Designing a Nanobody Against a Plant SUMO, One Change at a Time

The target is a small ubiquitin-related modifier (SUMO) from a flowering plant, a small protein that cells attach to other proteins to alter their behavior. The binder is a nanobody, a single antibody domain that grips mainly with three loops, CDR1, CDR2 and CDR3. Everything below, complexes and changes in binding alike, is a computational model's prediction; none of it was measured.

Target sequence: MSGVDQGDTKPTDPAGGGHISLKVKGQDGNEVIFRIKRSTQLKKLMNAYCERQSVDFNSIAFLFDGRRLRGEQTPDELEMEEGDEIDAMLHQTGGTFT

Starting nanobody: QVQLVESGGGLVQAGASLRLSCAASGSTSYIYAIYRGWYRQAPGKQRELVAAIYGLDGDTNYADSVKGRFTISRDRAKNMVYLQMNSLKPEDTAVYYCNFRVIFRGRAYESWGQGTQVTVSS

This is the structural model for those sequences.
């Protein structure tokens, strides 16, 4: 029993249960992996992503399964699973052009 | 590939303080998913967890033997993790290793530093 990569076996979570990893994919192909509690509001993830990208929070739309996410939602509420993907899209509000 | 470099070890007397630093270089796509931990190994003993900080939420975990004396912290902008070690005891003498771990879709990536010696004399 010498290998530590257990392809078929979930590794022990050092923080205990209740965490999942989520991938955020930008339109430019970049990917950022977040590990958060299933009870954490997604605004924490959204804020961190926007800070990393040096963009305003309101300039990014986050989508999961084609649905726009709201910051107050949680992974539990949305029934997200380990390894799920969120699309981050540069948000163009047509109303602000006029 | 993530490279880890520890610093801040040394020889000190019991009751002293030290701060260990761990610099990480390489890919930063995991910066909000990573487990960052300090482990230590004394001669003739198994490597043991000392302190860890996880993920975006920054949850911490400490070995019982260091609770109240050691504090783990991080600086995401500098990709650094720190271990503040107060009230050092001879029992804390060990090589301290920085660890990086990412768990994603049932797989783990791990990386270890080379270690930094901490020696606490009585």
């Amino acid at each position: 029993m010498s290998g530590v990569d257990q392809g078929d076996t979930k590794p022990t979570d050092p923080a205990g249960g209740g965490h999942i990893s989520l991938k955020v994919k930008g339109q430019d192909g970049n990917e950022v992996i977040f590990r958060i509690k299933r009870s954490t509001q997604l605004k924490k993830l959204m804020n961190a992503y926007c800070e990393r990208q040096s963009v305003d929070f309101n300039s990014i739309a986050f989508l999961f399964d084609g649905r726009r996410l709201r910051g107050e939602q949680t992974p539990d509420e949305l029934e997200m699973e380990e390894g799920d993907e969120i699309d981050a899209m540069l948000h163009q509000t047509g109303g602000t052009f006029t | 590939q993530v490279q880890l470099v520890e610093s801040g070890g040394g020889l000190v007397q019991a009751g002293a303080s030290l701060r260990l630093s761990c610099a990480a270089s390489g890919s930063t796509s995991y910066i909000y998913a990573i487990y960052r931990g300090w482990y230590r190994q004394a001669p003739g003993k198994q490597r043991e967890l000392v302190a860890a900080i996880y993920g975006l939420d920054g949850d911490t975990n400490y070995a019982d033997s260091v609770k109240g004396r050691f504090t783990i912290s991080r600086d995401r902008a500098k990709n650094m993790v720190y271990l503040q070690m107060n009230s050092l005891k001879p029992e804390d003498t060990a090589v301290y290793y920085c660890n990086f771990r990412v768990i994603f879709r049932g797989r783990a990536y791990e990386s270890w530093g080379q270690g930094t010696q901490v020696t606490v004399s009585s």

Residues are numbered sequentially along each chain as shown, not by an antibody scheme.

In the modelled complex, the nanobody lies across the target's strand from Glu31 to Lys37 and the neighboring helix that holds Lys44, Leu45, Ala48 and Arg52. CDR1 runs along the strand: binder Tyr32 packs on target Val32, Phe34, Ala48 and Arg52, and backbone hydrogen bonds link the loop to Ile33 and Arg35. In CDR2, Leu56 sits among target Phe34, Ile36, Lys44 and Leu45, while Asp57 and Asp59 face the basic residues Lys44 and Lys37. CDR3 covers another edge, with Phe104 on Ser21, Lys23, Ile33 and Gly83, and Arg105 beside the acidic Glu82 and Glu85. This design is the first baseline.

The first mutant carries Arg105→Lys in CDR3. The arginine forms a salt bridge with target Glu85, packs on Gly83 and hydrogen-bonds to its backbone, and its own backbone bonds to Glu82; it also lies near Lys23, a like charge. Carrying Arg105→Lys, the binder is predicted to form an interaction with the target that matches that of the baseline, which stays in place. Lys105 keeps the backbone bond to Glu82 and the packing on Gly83, but not the salt bridge. A plausible reading is that a positive charge near this acidic edge is enough, whichever residue supplies it.

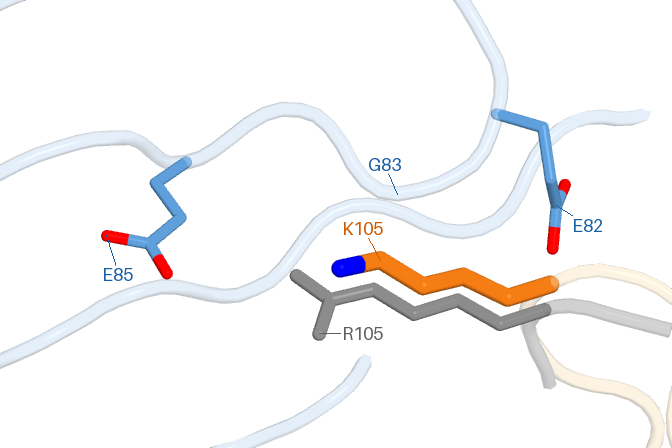
Close-up of Arg105→Lys with target residues Glu82, Gly83 and Glu85; the old side chain is gray, the new one orange and the target's residues blue. These views use one predicted model apiece and draw its polar contacts as dashes; the text goes by what most predictions agree on, which may be fewer bonds.

Another mutant combines Leu56→Ile/Asp57→Asn in CDR2 with Phe104→Met in CDR3. Leu56 fills the greasy spot described above and its backbone pairs with Arg35. Asp57 forms a salt bridge with Lys44, hydrogen-bonds to Thr40 and to the backbone of Lys37, and packs on both of those residues. Phe104 packs on Ser21, Lys23, Ile33 and Gly83. The predicted effect of the three changes on binding, judged against the baseline, is a large reduction, so they are dropped. The model settles on no reliable placement for this mutant, so there are no new contacts to compare. Asparagine has no charge to offer Lys44, which may contribute, but the three changes can't be told apart.

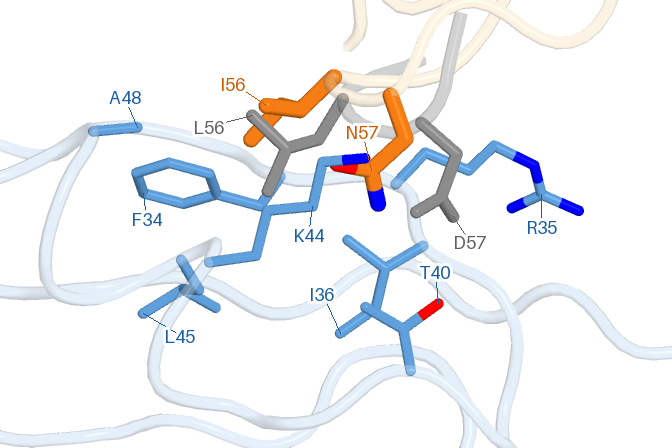
Close-up of Leu56→Ile and Asp57→Asn, laid onto the earlier design's pose, with target residues Phe34, Arg35, Ile36, Thr40, Lys44, Leu45 and Ala48.

Turning to CDR1, a mutant carries Tyr30→Phe/Ile31→Val/Tyr32→Asn. Tyr30 packs on target Ile33, and Ile31 only grazes Arg52. Tyr32 does far more: beyond its packing, it pairs backbone to backbone with Arg35 and its side chain hydrogen-bonds to the backbone of Ala48. Tyr30→Phe/Ile31→Val/Tyr32→Asn: by prediction, a much worse binder. The baseline is unchanged. Again the modelled pose is too uncertain to read. Small, polar asparagine can't replace the broad packing of a tyrosine ring, which is a likely part of the problem, though not a proven one.

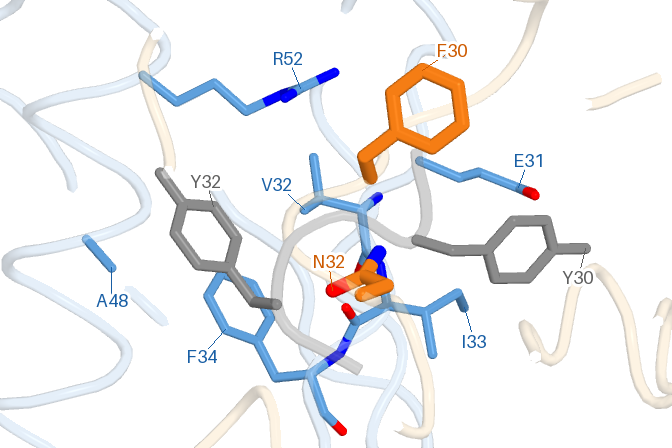
Close-up of Tyr30→Phe and Tyr32→Asn, laid onto the earlier design's pose, with target residues Glu31, Val32, Ile33, Phe34, Ala48 and Arg52.

The next mutant pairs the same Ile31→Val with Leu56→Tyr/Asp59→Tyr in CDR2. Ile31 and Leu56 have the roles already described; Asp59 hydrogen-bonds to target His19 and forms a salt bridge with Lys37. Our model suggests that Ile31→Val/Leu56→Tyr/Asp59→Tyr strongly hinders recognition of the target, and the baseline holds. No dependable pose emerges. Asp59→Tyr removes a negative charge facing Lys37, one probable cost, but the bulkier residue at 56 may matter as much.

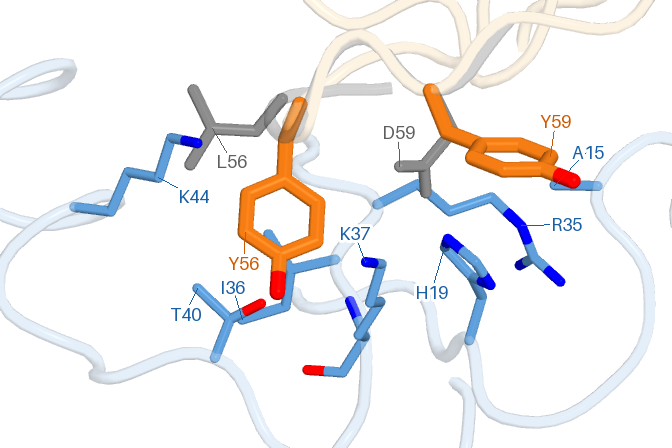
Close-up of Leu56→Tyr and Asp59→Tyr, laid onto the earlier design's pose, with target residues Ala15, His19, Arg35, Ile36, Lys37, Thr40 and Lys44.

Ser29→Gln/Tyr30→Asn/Arg105→Ser touches two loops at once. Ser29 pairs backbone to backbone with target Ile33, Tyr30 packs on that same isoleucine, and Arg105 holds the acidic edge. With Ser29→Gln/Tyr30→Asn/Arg105→Ser, the binder likely ranks far below the baseline, which remains. The model can't place this mutant with confidence either. Where lysine kept position 105 positive, serine does not, and asparagine gives up the ring at 30; either loss could contribute.

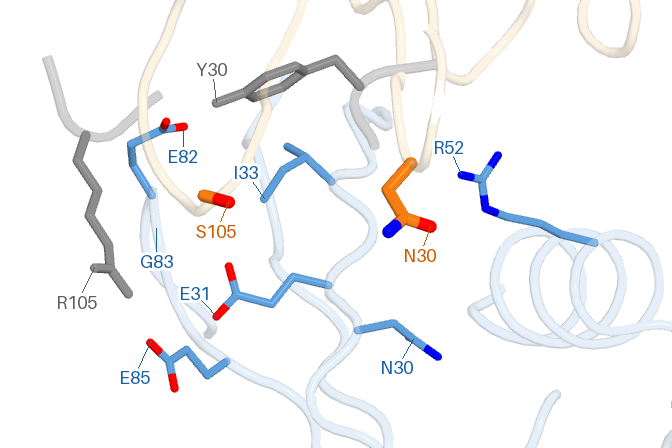
Close-up of Tyr30→Asn and Arg105→Ser, laid onto the earlier design's pose, with target residues Asn30, Glu31, Ile33, Arg52, Glu82, Gly83 and Glu85.

A single change, Tyr54→Ile, tests the edge of CDR2. The tyrosine packs on target Pro14 and Ala15, and its side chain hydrogen-bonds to the backbone of Pro14. Given Tyr54→Ile, the variant is expected to fall short of the baseline in binding the target, by a clear margin, and it is set aside. Its pose is uncertain. Isoleucine can pack but can't form a side-chain hydrogen bond, which may explain the drop.

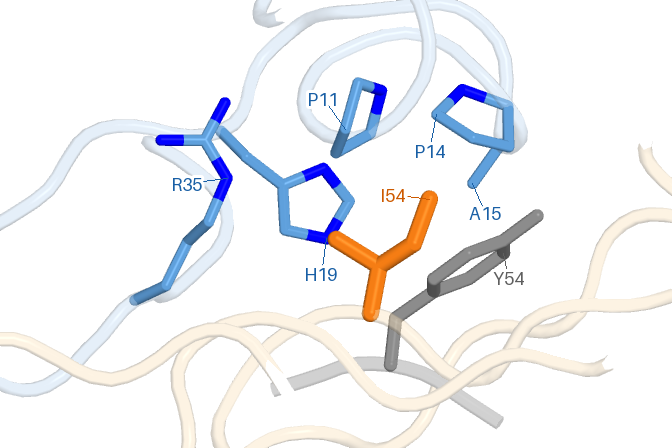
Close-up of Tyr54→Ile with target residues Pro11, Pro14, Ala15, His19 and Arg35.

Tyr35→Phe/Tyr54→Phe alters two tyrosines that both pack on target Pro14, Tyr54 also having its hydrogen bond there. Carrying both changes, the binder is predicted to form an interaction with the target that is far weaker than that of the baseline, so neither is kept. The placement is again unreliable. Phenylalanine keeps the ring but loses the hydroxyl, so the missing bond at 54 is a reasonable suspect, with the share due to position 35 unknown.

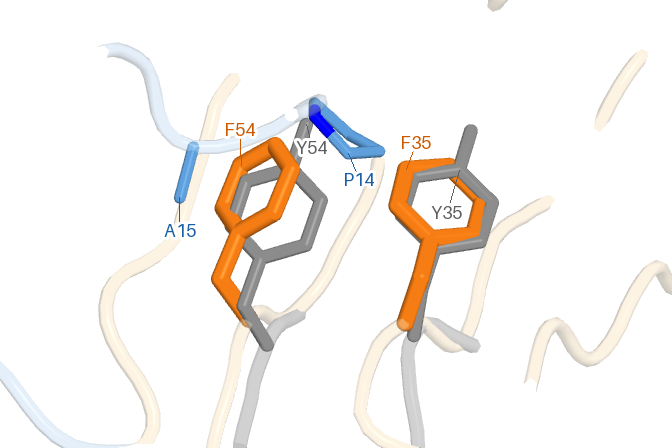
Close-up of Tyr35→Phe and Tyr54→Phe, laid onto the earlier design's pose, with target residues Pro14 and Ala15.

Arg107→Gln changes a CDR3 residue that has no lasting contact with the target. The predicted effect on binding, judged against the baseline, is neutral, and the baseline stays. Gln107 makes no lasting contact either, which fits a position at the margin of the interface.

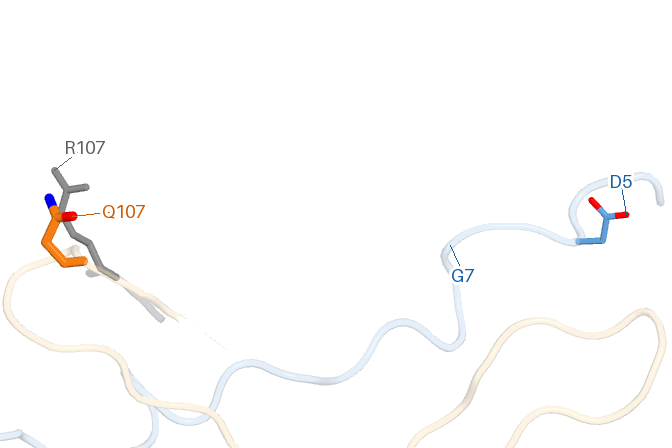
Close-up of Arg107→Gln with target residues Asp5 and Gly7.

Position 54 comes up again in Tyr54→Glu/Asp57→Glu. Here Tyr54 has its Pro14 and Ala15 contacts, and Asp57 its salt bridge with Lys44 and its contacts with Lys37 and Thr40. Tyr54→Glu/Asp57→Glu: a better binder, the model predicts, and the new baseline. Glu54 gives up Pro14 for a salt bridge with target Arg35. Glu57 no longer shows the Lys44 salt bridge, but it keeps its bonds to Thr40 and the Lys37 backbone, adds one to His19, and packs on Ile36 as well as Lys37 and Thr40. Acidic side chains suit this basic stretch, though the two changes were not separated.

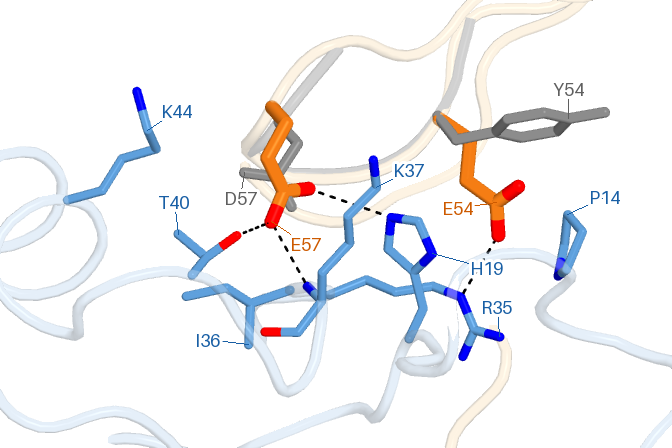
Close-up of Tyr54→Glu and Asp57→Glu with target residues Pro14, His19, Arg35, Ile36, Lys37, Thr40 and Lys44.

On this baseline, Arg107→Val revisits the CDR3 residue that lacks a steady partner. Our model suggests that Arg107→Val does not affect recognition of the target, and the baseline stays as it is. The pose shifts somewhat, yet Val107 also makes no steady contact. Since glutamine and valine both leave the prediction level, the side chain here seems to matter little.

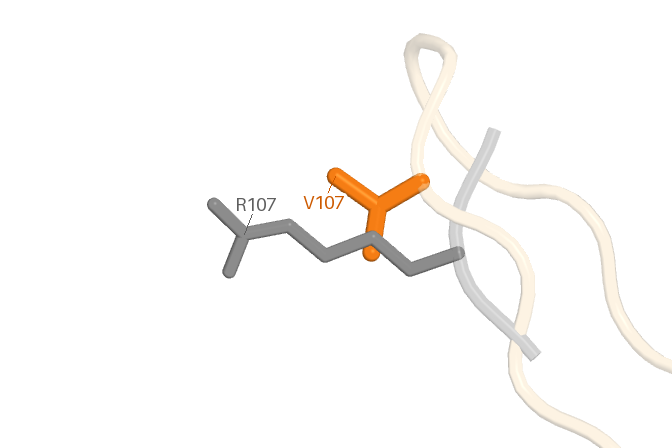
Close-up of Arg107→Val, with no target residue close enough to be drawn.

Asp59→Glu/Val102→Ile/Arg105→Phe spans CDR2 and CDR3. Asp59 has its salt bridge with target Lys37, Val102 has no steady contact, and Arg105 still bonds and packs at Glu82, Gly83 and Glu85. With these changes, the binder likely ranks below the baseline, which is retained. Glu59 keeps the salt bridge and also packs on Lys37, and Ile102 remains without a contact. Phe105 retains the backbone bond to Glu82 and the packing on Gly83, but not the salt bridge with Glu85, and elsewhere Phe104 loses Ser21 while Glu54 gains packing on His19. An uncharged ring beside acidic residues is the likeliest weak point, though the trio was tested only together.

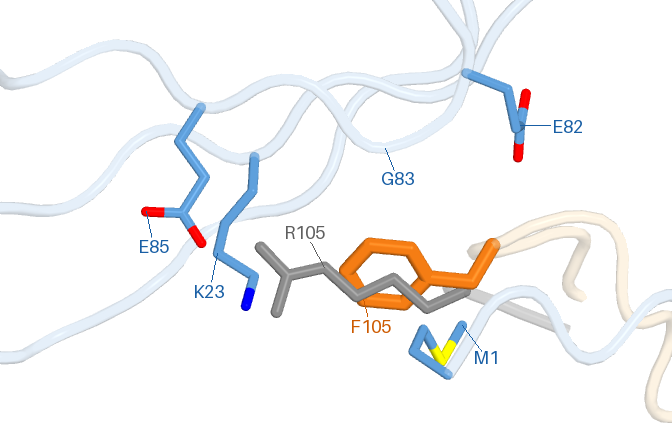
Close-up of Arg105→Phe with target residues Met1, Lys23, Glu82, Gly83 and Glu85.

The mutant Ile34→Asp/Arg105→Lys/Arg107→Val brings back two changes seen singly and adds one in CDR1, where binder Ile34 packs on target Phe34 and Arg35. Arg105 and Arg107 are as before. Given these three changes, the variant is expected to surpass the baseline in binding the target, and it becomes the new baseline. Asp34 has no steady contact, Lys105 keeps its backbone bond to Glu82 and its packing on Gly83, and Val107 touches nothing for long. Elsewhere Glu54 reaches His19, Leu56 reaches Ala48 and Glu57 packs on Lys44, while Thr28 loses a bond to Arg52, Ser29 its pairing with Ile33, and Asp59 its salt bridge with Lys37. This mixed ledger doesn't explain the gain. The lysine and valine were each neutral alone, on earlier baselines, so Ile34→Asp is the likelier source, but that remains an inference.

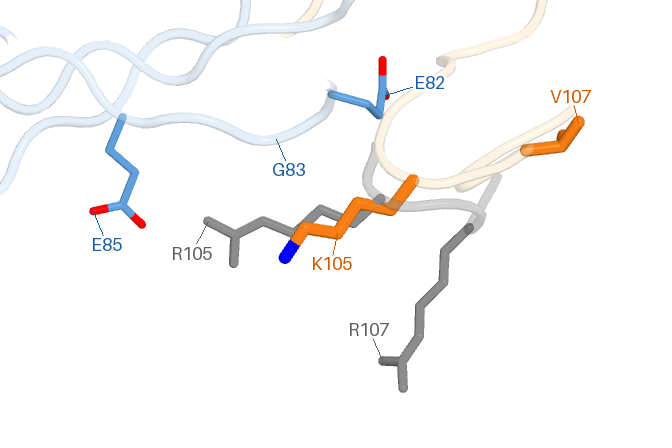
Close-up of Arg105→Lys and Arg107→Val with target residues Glu82, Gly83 and Glu85.

Tyr32→Phe/Leu56→Val/Glu57→Thr reaches into the center of the interface. Tyr32 still packs on target Val32, Phe34, Ala48 and Arg52 and pairs with Arg35; Leu56 packs on Phe34, Ile36, Lys44, Leu45 and Ala48; Glu57 bonds to Thr40 and the Lys37 backbone and packs on Ile36, Lys37, Thr40 and Lys44. Carrying all three changes, the binder is predicted to form a far weaker interaction with the target than the baseline does, so the baseline stands. No trustworthy pose is found. Valine is smaller than leucine and threonine has no charge for the nearby lysines, so either could hurt.

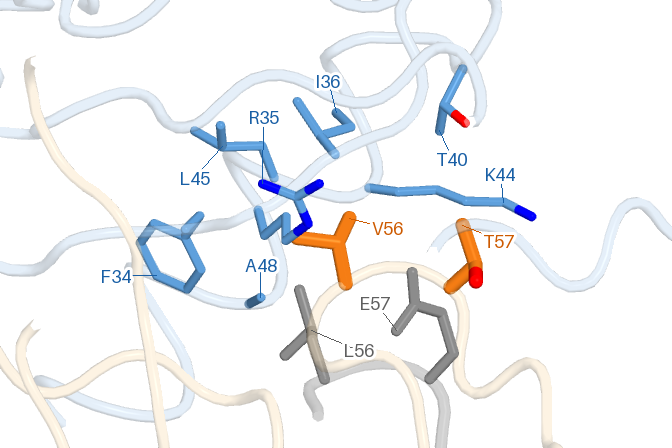
Close-up of Leu56→Val and Glu57→Thr with target residues Phe34, Arg35, Ile36, Thr40, Lys44, Leu45 and Ala48.

Leu56→Ile/Phe104→Tyr makes gentler swaps at two packing positions: Leu56, as just described, and Phe104, which now rests on target Lys23, Ile33 and Gly83. The predicted effect on binding, judged against the baseline, is a reduction, and neither change is kept. Ile56 loses only Ala48, and Tyr104 keeps all of its partners. The pose shifts, however: Tyr32 loses its pairing with Arg35 and Ala33 its packing on Ile33 and Phe34, while Asp34, Glu57 and Asp59 gain contacts with Phe34, His19 and Lys37. The contacts at the two changed positions don't account for the result; the disturbance in CDR1 may.

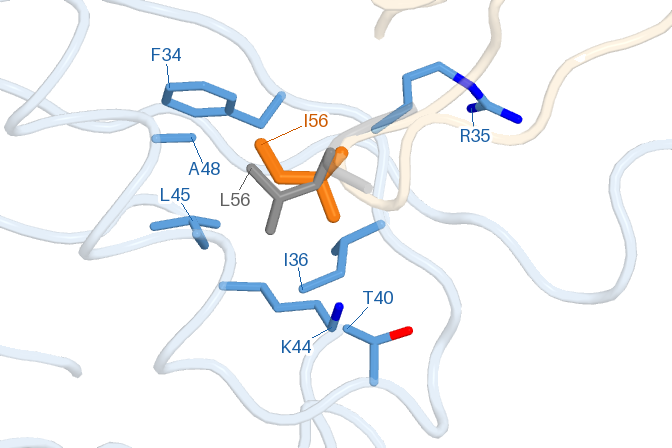
Close-up of Leu56→Ile, the old binder laid onto the new pose, with target residues Phe34, Arg35, Ile36, Thr40, Lys44, Leu45 and Ala48.

Ala33→Gly is a lone change in CDR1, where the alanine packs on target Ile33 and Phe34. Ala33→Gly: a far better binder, by the model's prediction, and the new baseline. Gly33 itself scarcely meets Arg35. The pose shifts, and gains appear around it: Tyr30 pairs backbone to backbone with Ile33, Glu57 bonds to His19, and Asp59 regains its salt bridge with Lys37. Perhaps the smaller residue lets the surrounding loops settle better against the target.

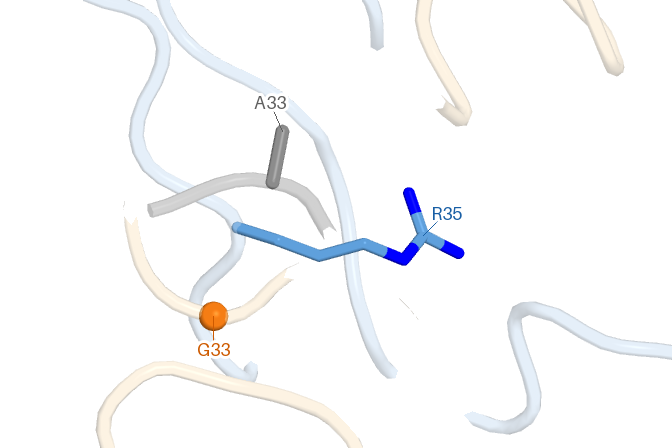
Close-up of Ala33→Gly, the old binder laid onto the new pose, with target residue Arg35.

Tyr30→Arg/Gly33→Phe works on the same loop. Tyr30 pairs with and packs on target Ile33, and Gly33 has only its faint touch on Arg35. Our model suggests that Tyr30→Arg/Gly33→Phe greatly hinders recognition of the target, and both are discarded. Arg30 merely brushes several residues from Gly29 to Ile33 and Arg52, and Phe33 finds no steady contact. Tyr32 loses its backbone pairing with Ile33 and Arg35, and Leu56 loses Ala48; a new salt bridge from binder Arg76 to Glu51 and packing of Asp34 on Arg35 don't make up for it. A large side chain where glycine sat, and a positive charge near Arg52, are both plausible faults.

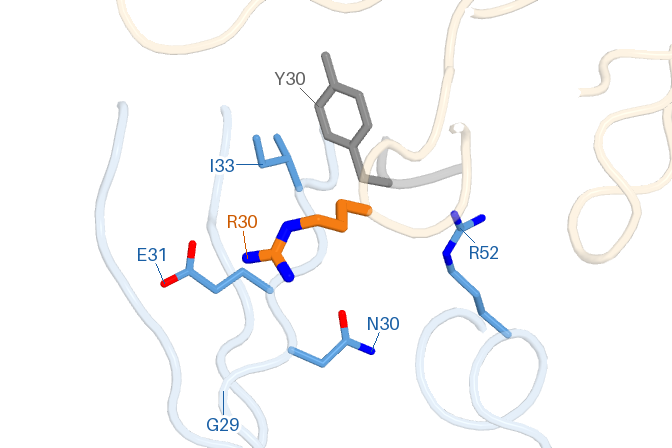
Close-up of Tyr30→Arg with target residues Gly29, Asn30, Glu31, Ile33 and Arg52.

That leaves the Ala33→Gly mutant as the best design overall. It differs from the start by Ala33→Gly, Ile34→Asp, Tyr54→Glu, Asp57→Glu, Arg105→Lys and Arg107→Val, and is predicted to bind far better than the starting nanobody, with a confidently modelled interface.

Best design: QVQLVESGGGLVQAGASLRLSCAASGSTSYIYGDYRGWYRQAPGKQRELVAAIEGLEGDTNYADSVKGRFTISRDRAKNMVYLQMNSLKPEDTAVYYCNFRVIFKGVAYESWGQGTQVTVSS

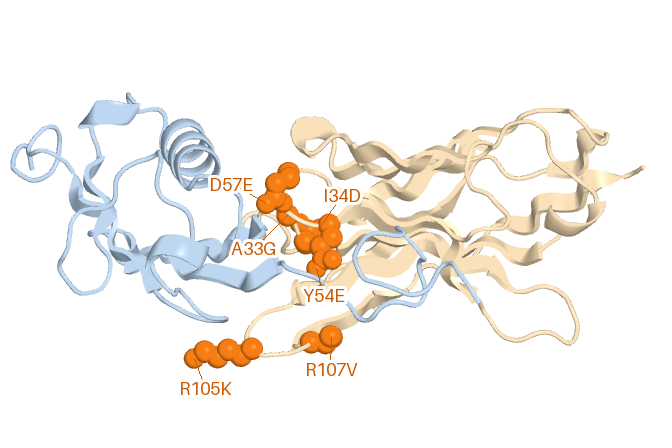
The whole final complex, with the target in pale blue, the binder in pale orange, and the side chains that differ from the start as orange spheres.

What does this target want from a binder? The predictions favor a CDR1 that lies close along the strand. Tyrosines at 30 and 32 belong to every favored design, and each replacement tried there came in a losing combination. Position 33 wants to be tiny: glycine in place of alanine is the clearest single gain, while phenylalanine appeared only in a mutant that did far worse. Aspartate at 34 is accepted and may help.

In CDR2, the predictions favor leucine at 56, packed among Phe34, Lys44, Leu45 and Ala48; isoleucine, valine and tyrosine all came with losses, never alone. Around it, acids suit the basic Arg35, Lys37 and Lys44. Glutamate at 54 and 57 arrived together in a winning pair, and aspartate at 59 is best left in place. Uncharged replacements at 57 and 59 appeared only in losing groups. At 54, tyrosine served the starting design, but isoleucine alone was worse.

In CDR3, the predictions favor phenylalanine at 104 and a positive residue at 105, near Glu82 and Glu85, where lysine does as well as arginine. Position 107 is free to vary. What to avoid, then, is bulk at 33, lost charge opposite the basic strand or the acidic edge, and reshaped packing at 32 and 56. Where changes were tested only in groups, these are leads to test one at a time, not settled rules.